# Interface mutations in a minibinder against alkaline shock protein 23

The binder covers an exposed β-strand edge of bacterial alkaline shock protein 23, together with the sheet surface on one side of that edge and a helix on the other.

Target sequence: MTLEISNDYGKIDISNEVIASVVGGKAVECYGIVGMASRQQVRDGIAEILGHENYAKGIKVTENNGVVDIDMYIIVSYGVKISEVANNVQSTVKYTLEKSLNVSVNSINIFVQGVRVNNTGKKI

Starting binder sequence (88 residues): MDLDELFEKTKKVVEAKSEEEMYRNRKELMEFFKKNGAEFIMSVQLEGGKYASFIFRYNNEAYELELRRENGEIHGELMPAPGFLLNQ

The two are predicted to dock like this:
């Protein structure tokens, strides 16, 4: 139980960046997701695919009393069903955060910033 | 739960013209859900809000409010969830 306890002054910053890195890494593995996009271009901007070192730019974590709301900005493959992508992302992200990081998830909010023809929609 | 108010609050989220306005309106929407004994679960927005979905639980059942912008107007449709999300 007393494993890997972070010190208080670095905990908040590290946990948000760690959450973003883990969530982004798992999300891009999901069927139908081509990559992460930046949240800064929410309105009318053309989304570009983020490198893994920049996933925090496409993920906003809002924490309240140990429970988080996750905002994710993604680019999806052409021809996928958005409901399938959303369902898969929710379950994968929630599972990863709760099981791997012991973080309780309140809501997941997905912003599809773009659609790309990368390969067929069933690459992975 | 007042369905007209639900529609207007979700519409305000979709119509927000800045990130700050969107988060402010979403906070109001989340407070509306809480006030009415509902649990907000997730949202999806596509193409800058041309399509959006808000999924919540109310009276132990899950619902989806789907918003679509067509011809400059936003239309809403409320339906049970998660039938489409679980069956793919």
């Amino acid at each position: 139980m007393t494993l890997e306890i972070s010190n208080d002054y670095g905990k908040i910053d590290i946990s948000n960046e760690v959450i973003a890195s883990v969530v982004g890494g798992k999300a891009v593995e999901c069927y139908g997701i081509v990559g992460m996009a930046s949240r800064q271009q929410v309105r009318d901007g053309i989304a570009e695919i983020l490198g893994h070192e920049n996933y925090a730019k496409g993920i906003k974590v809002t924490e309240n009393n140990g429970v988080v709301d996750i905002d994710m900005y993604i680019i999806v493959s052409y021809g996928v069903k958005i409901s399938e992508v959303a369902n898969n992302v929710q379950s994968t992200v929630k599972y990863t955060l709760e099981k791997s990081l012991n973080v309780s998830v309140n809501s997941i909010n997905i912003f599809v910033q773009g659609v790309r023809v990368n390969n067929t929609g069933k690459k992975i | 739960m007042d369905l007209d108010e639900l529609f207007e609050k979700t519409k305000k989220v979709v119509e927000a013209k800045s990130e700050e306005e969107m988060y402010r309106n979403r906070k109001e929407l989340m407070e509306f859900f809480k006030k009415n004994g509902a649990e907000f679960i997730m949202s999806v927005q596509l193409e800058g809000g041309k399509y959006a979905s808000f999924i919540f639980r109310y009276n132990n059942e899950a619902y989806e409010l789907e918003l679509r912008r067509e011809n400059g107007e936003i239309h809403g449709e409320l339906m049970p969830a998660p039938g489409f999300l679980l069956n793919q």

Initially, the binder's first strand and the loop before it form backbone hydrogen bonds with target I108, I110 and V112, while its second helix meets target R39, K60 and D71. All structures and binding effects described here are computed predictions, and experiments might show something different.

Each design is made from, and compared with, the working design, the best one up to that point. Residues belong to the binder unless labelled as the target's.

## The second helix and the C-terminal loop

Design 1 carries K17E+M22Y+L85Y+Q88E. M22, in the second helix, grazes target F111, while the loop residues K17, L85 and Q88 have no persistent contact. Assessed against the target, this variant shows a large loss in predicted affinity. No reliable binding arrangement emerges, so contacts cannot identify the mutation responsible. The starting sequence remains the working design.

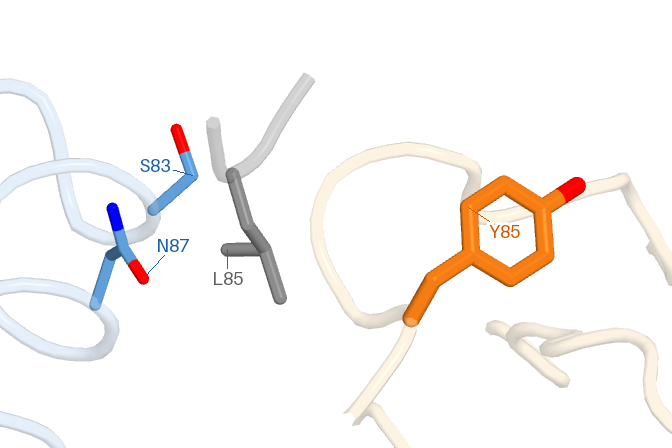
L85Y near target S83 and N87, with the variant overlaid on the earlier pose; close-ups show old side chains in gray, new ones in orange and target residues in blue. In every panel, a dashed line is a polar contact in that particular model; the text goes by what most predictions agree on, which may be fewer bonds.

Design 2 carries F84Y+L85A, at two C-terminal loop positions that make no steady contact. Given these mutations, predicted binding to the target rises. Y84 now rests against target N87, A85 stays free, and V44 loses its packing with target I110. Tyrosine's hydroxyl may suit the ring to this polar helix surface, although the two mutations are not separated here. Both are carried forward.

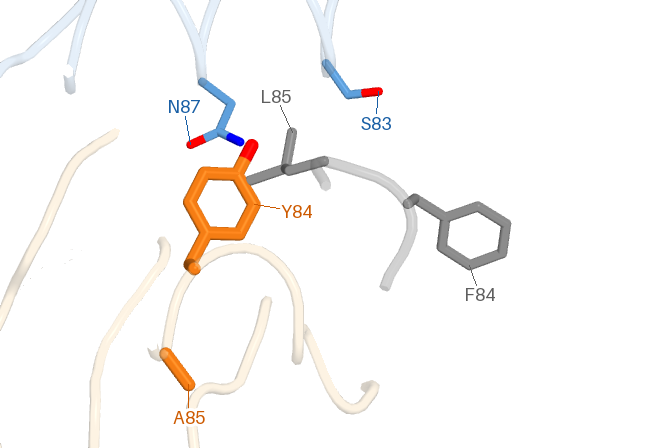
F84Y+L85A near target S83 and N87, with the old binder overlaid on the new pose.

## The first strand and its flanking contacts

Design 3 carries M42Q+Y84M. M42, in the first strand, lies against target A86 and Q90, and Y84 against target N87. When the pair is introduced, the modelled complex is much weaker, and the binder cannot be placed with confidence. Both mutations alter contacts with the same target helix, so either could account for the loss.

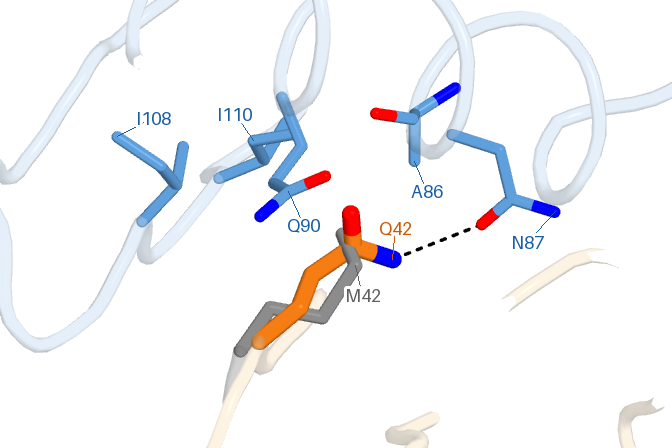
M42Q with target A86, N87, Q90, I108 and I110.

Design 4 carries E19D+Y23W+Y84K+Q88W. E19 forms a salt bridge with target R39, and Y23 leans on target K60 while hydrogen bonding to target D71. Y84 meets target N87, and Q88 brushes target K94. The combined change is predicted to hurt binding severely. No dependable pose results. Aspartate shortens the reach of the acid and tryptophan lacks the tyrosine hydroxyl, which are plausible costs, but neither is isolated.

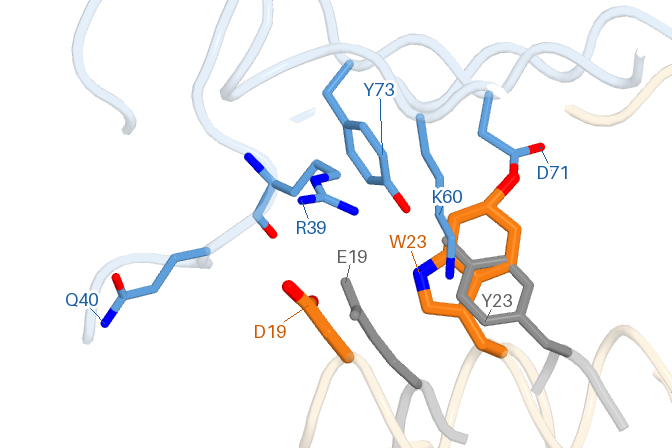
Y23W+E19D with target R39, Q40, K60, D71 and Y73.

Design 5 carries M42T alone, replacing the methionine that contacts target A86 and Q90. The model output is greatly impaired binding, with no well-defined complex. In this sequence, a short, β-branched threonine probably cannot replace the packing that the long, flexible methionine provides.

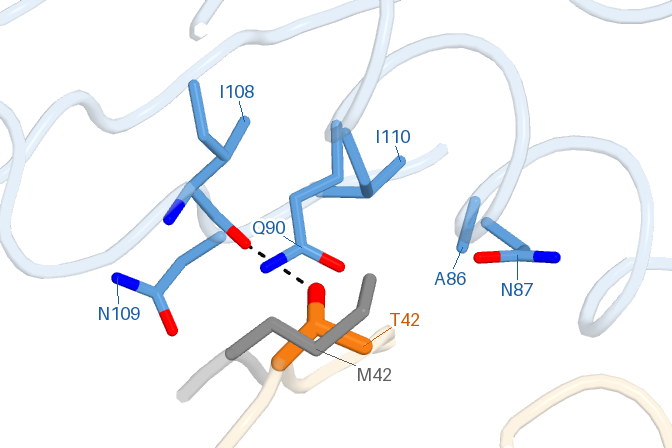
M42T with target A86, N87, Q90 and I108 to I110.

Design 6 carries R26Q+F40E+S43T+G83A. R26 forms a salt bridge with target D71 and lies against target N109. The loop residue F40 rests on target S107, and G83 grazes target N87. S43 pairs through its backbone with target I108 and I110 and also hydrogen bonds to target N109. With these mutations swapped in, the binder ends up far weaker in the prediction.

The pose is also different: T43 bonds to target S38 and K57, Q26 skims target Q41, G45 and I46, A83 brushes target V115, and E40 has no stable partner. The original strand pairing and the R26 salt bridge are gone, but no single mutation can be blamed.

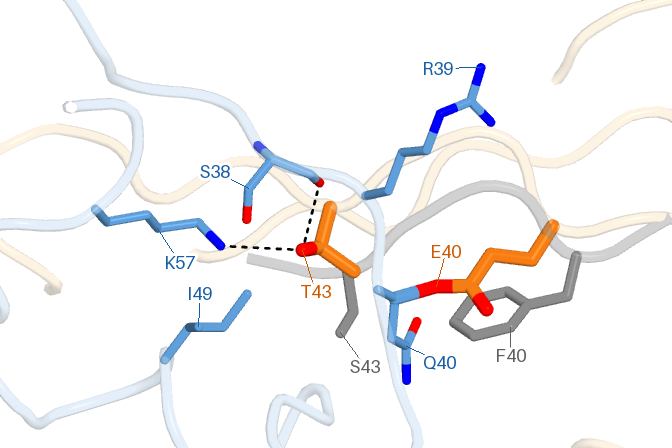
S43T+F40E with target S38, R39, Q40, I49 and K57, with the old binder overlaid on the new pose.

Design 7 carries M42Y, again at the strand position facing target A86 and Q90. This variant shows a large loss in computed affinity and yields no trustworthy pose. A rigid aromatic ring may fit poorly between the target's helix and strand, where methionine can bend. The working design is still design 2.

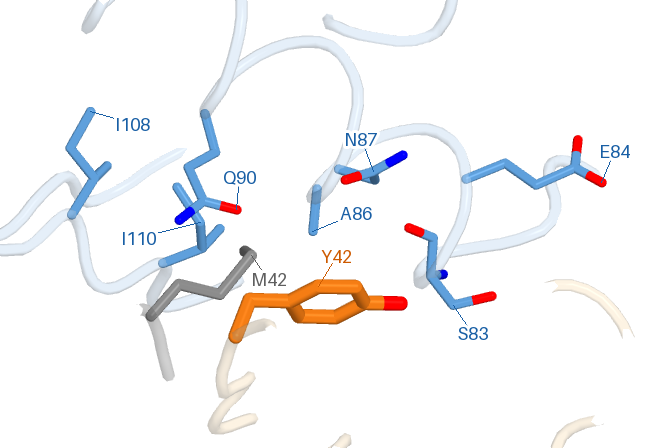
M42Y with target S83, E84, A86, N87, Q90, I108 and I110.

## Along the paired strand edge

Design 8 carries E47A, in the loop just after the first strand, where the glutamate makes only glancing contact with target V112. Given this mutation, predicted binding rises. A47 forms a backbone hydrogen bond with target V112 and sits against target Q113. Elsewhere, Y23 gains packing with target D71 and M30 loses it with target D69. A small, uncharged side chain probably lets the main chain approach closely enough to extend the strand pairing. E47A joins the working design.

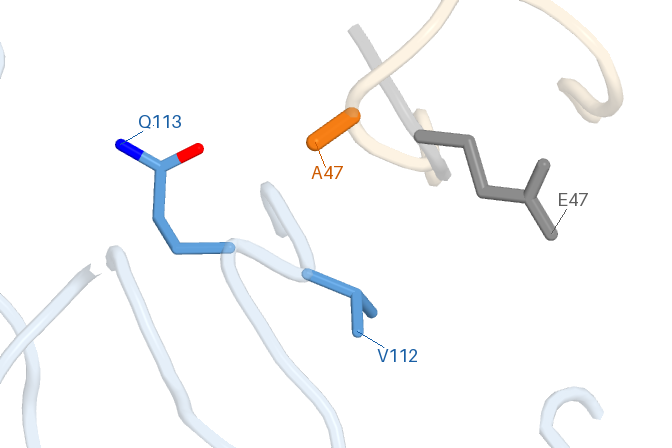
E47A with target V112 and Q113.

Design 9 carries S43T+I55F. S43 bonds to target I108, N109 and I110, whereas I55, in the second strand, has no lasting contact. When both mutations are introduced, the predicted complex is much weaker. T43 bonds to target N109 and I110 but no longer to target I108. F55 only just reaches target S83, and V44 gains contact with target A86. The added bulk may disturb the pairing while supplying little packing in return.

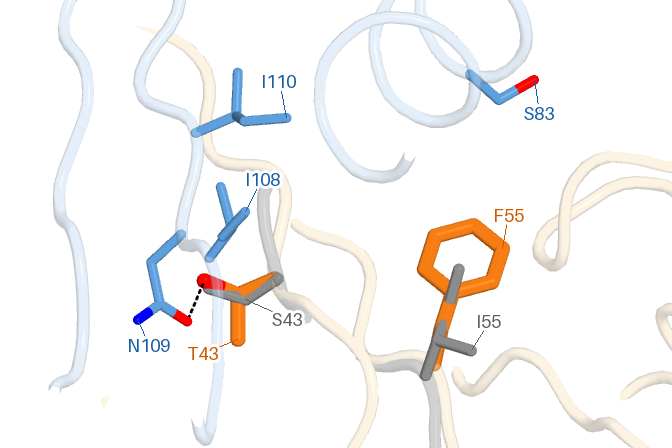
S43T+I55F with target S83, I108, N109 and I110.

Design 10 carries E19A+R26Q+M30Y+L46Q. E19 and R26 form salt bridges with target R39 and D71, respectively. M30 lightly touches target D69 and S107, and L46 nestles against target I82 and V112. The change is expected to hurt binding greatly, and the model finds no convincing placement. Removing both salt bridges while making a hydrophobic contact polar could explain this, though the individual costs are unknown.

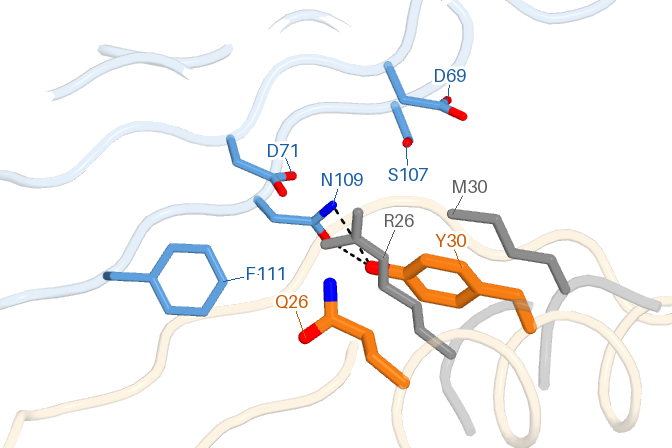
R26Q+M30Y with target D69, D71, S107, N109 and F111.

Design 11 carries S43T alone, at the serine bonded to target I108, N109 and I110. The model reports impaired binding. T43 retains bonds to target N109 and I110, and V44 regains packing with target I110, but both T43 and I41 lack their backbone bonds to target I108. In these surroundings, threonine's extra methyl group appears to loosen one end of the pairing. The loss is smaller than in design 9, suggesting that I55F adds to the cost there.

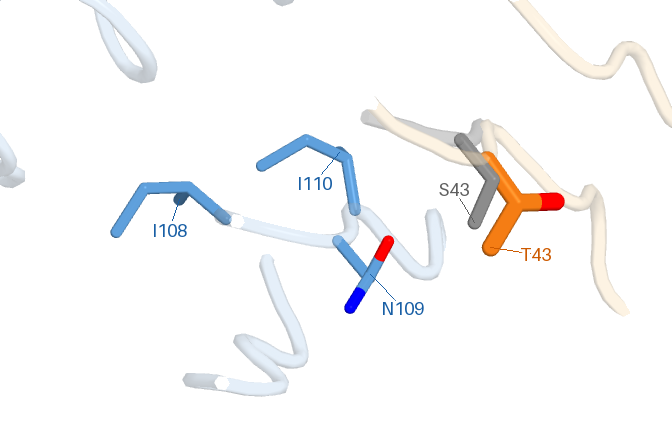
S43T with target I108, N109 and I110.

Design 12 carries M42T, now with A47 present, and again replaces the side chain lying on target A86 and Q90. With threonine swapped in, predicted binding ends up far weaker. T42 hydrogen bonds to the backbone of target I108 but does not pack against the helix. The new bond apparently fails to compensate, and design 8 remains the working design.

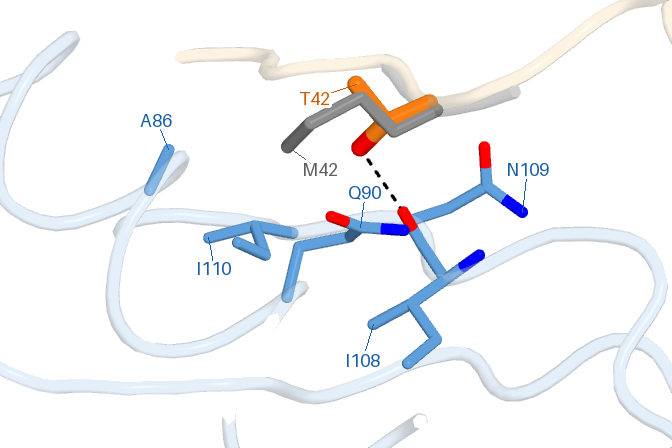
M42T with target A86, Q90, I108, N109 and I110.

## The loops and the helix face

Design 13 carries A47E+Y84F, restoring two starting residues. A47 bonds to target V112 and contacts target Q113, while Y84 rests on target N87 and hydrogen bonds to its backbone. The variant shows a loss in predicted affinity. E47 merely grazes target V112, and F84 keeps the packing but has no hydroxyl for the bond. Packing also changes at M22, Y23, M30 and M42. The two missing hydrogen bonds offer a likely explanation, although their shares are unresolved.

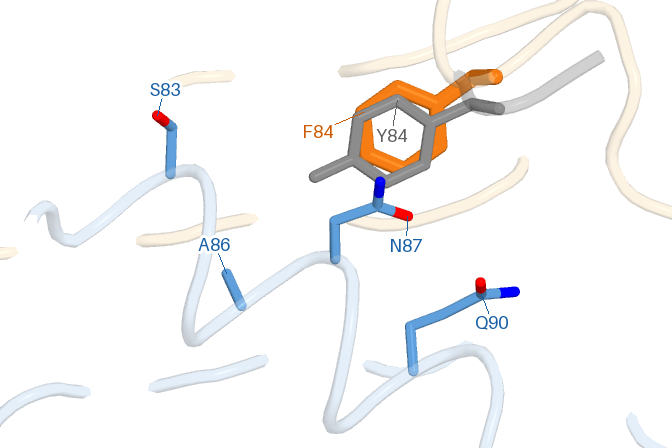
Y84F with target S83, A86, N87 and Q90.

Design 14 carries Y23K. This tyrosine in the second helix lies against target K60 and D71 and hydrogen bonds to target D71 and Y73. Given the mutation, modelled binding drops sharply. K23 finds no steady partner, I41 loses its bond to target I108, and L46 parts from target I82. Lysine lacks the ring and hydroxyl and may be repelled by target K60, despite the acidic residue nearby.

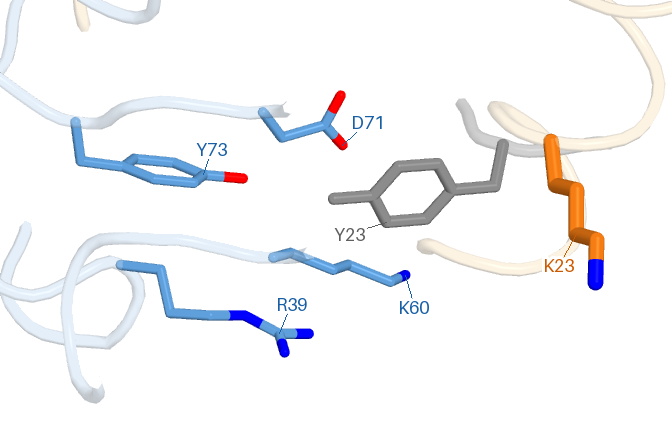
Y23K with target R39, K60, D71 and Y73.

Design 15 carries Q88S, at the C-terminal residue, which brushes target Q90, S91 and K94. When it is introduced, the predicted complex is about as tight as before. S88 has no persistent contact, and L46 loses its packing with target I82, suggesting that neither interaction contributes much. The mutation is not retained.

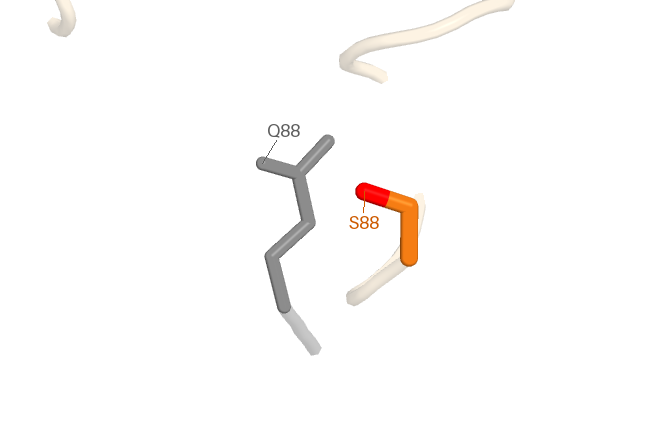
Q88S, with the old binder overlaid on the new pose and no target residue near enough to be drawn.

## The binder's sheet and its neighbors

Design 16 carries F40N+M42T+S43T+I55F. F40 rests on target S107 and N109, M42 on target A86 and Q90, and S43 bonds to target I108, N109 and I110. I55 has no regular partner. The combined change is predicted to help binding, and this becomes the working design.

T42 packs against target A86 and I110 and hydrogen bonds to target Q90. T43 keeps all of the serine's bonds, F55 covers target S83 and A86, and N40 only skims target Q90 and K94. M30 and I41 now contact target S107, and Y23 gains a hydrogen bond to target K60. Packing is lost between Y23 and target D71 and between L46 and target I82.

M42T, S43T and S43T+I55F each lower predicted binding in the same parent, so their effects depend on context. Removing the bulky F40 may let the sheet settle into a position that accommodates both threonines and F55. F40N is not tested alone, however, and the gain belongs to the combination.

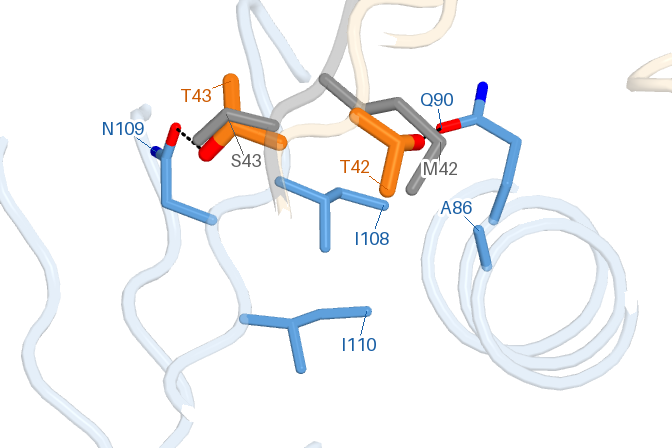
M42T+S43T with target A86, Q90, I108, N109 and I110.

Design 17 carries R26H+Q88E. R26 forms the salt bridge with target D71 and lies on target N109, while Q88 grazes target Q90, S91 and K94. The model output is strongly impaired binding. Neither new residue holds a contact, the pose shifts, Y23 leaves target K60, and M30 leaves target S107. Histidine, shorter than arginine and mostly uncharged, is the likelier cause given the tolerance of Q88S, but a cost from E88 cannot be excluded.

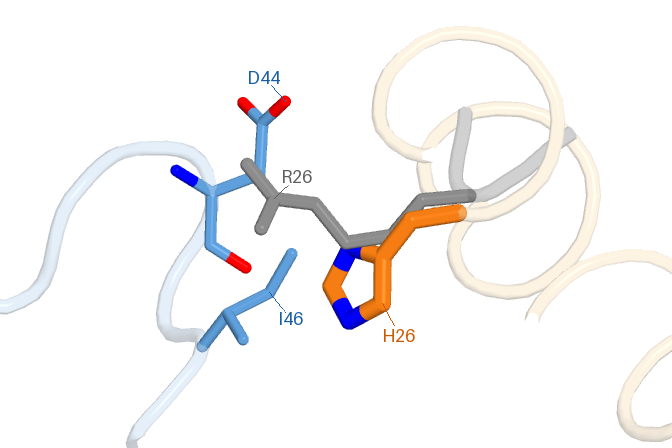
R26H with target D44 and I46, with the old binder overlaid on the new pose.

Design 18 carries Y51R, at a second-strand position that lies against target I82. With arginine swapped in, the binder is predicted to bind much like the working design. R51 keeps that contact, and F55 also reaches target I82. The aliphatic part of arginine can probably stand in for the ring. Y51 is retained.

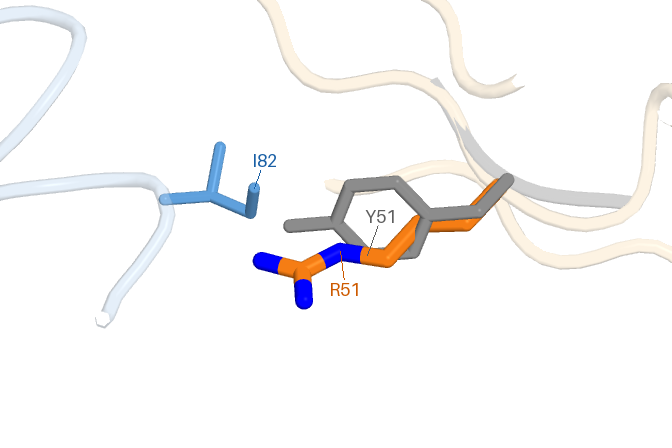
Y51R with target I82.

## What the target asks of a binder

The best design overall is design 16, which carries F40N+M42T+S43T+E47A+I55F+F84Y+L85A relative to the start. Its predicted binding is far better than that of the starting binder, and its interface is modelled with confidence.

Final binder sequence: MDLDELFEKTKKVVEAKSEEEMYRNRKELMEFFKKNGAENITTVQLAGGKYASFFFRYNNEAYELELRRENGEIHGELMPAPGYALNQ

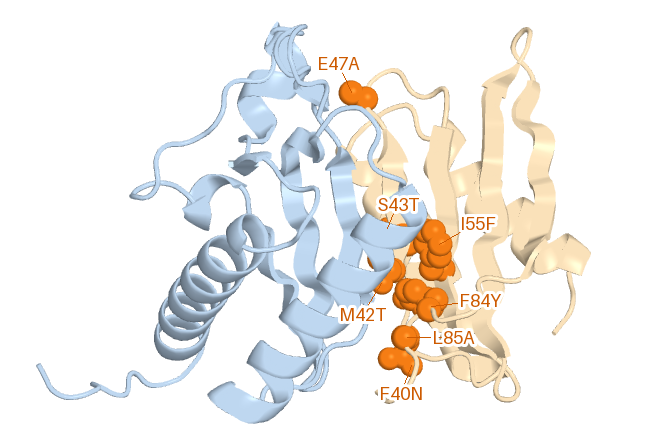
The whole final complex, with the target in pale blue, the binder in pale orange and side chains that differ from the start as orange spheres.

The predictions favor backbone pairing from binder positions 41, 43, 45 and 47 to target I108, I110 and V112, with alanine preferred to glutamate at 47. Beside this pairing, they favor a helix that presents an acid at 19 to target R39, a tyrosine at 23 to target K60 and D71, and an arginine at 26 to target D71. Of these helix positions, only 23 is tested in isolation.

Against the target's helix, the predictions favor a hydroxyl-bearing ring at 84, near target N87, and a side chain at 42 that packs against target A86. Methionine does this in the original sheet, whereas threonine does so only in the company of N40, T43 and F55, so those residues are best kept as a set. Positions 51 and 88 appear more permissive, accepting arginine and serine, respectively. The changes to avoid are lysine at 23, tyrosine at 42, combinations that remove the helix's salt bridges, and lone strand mutations that give up helix packing or the backbone bonds to target I108.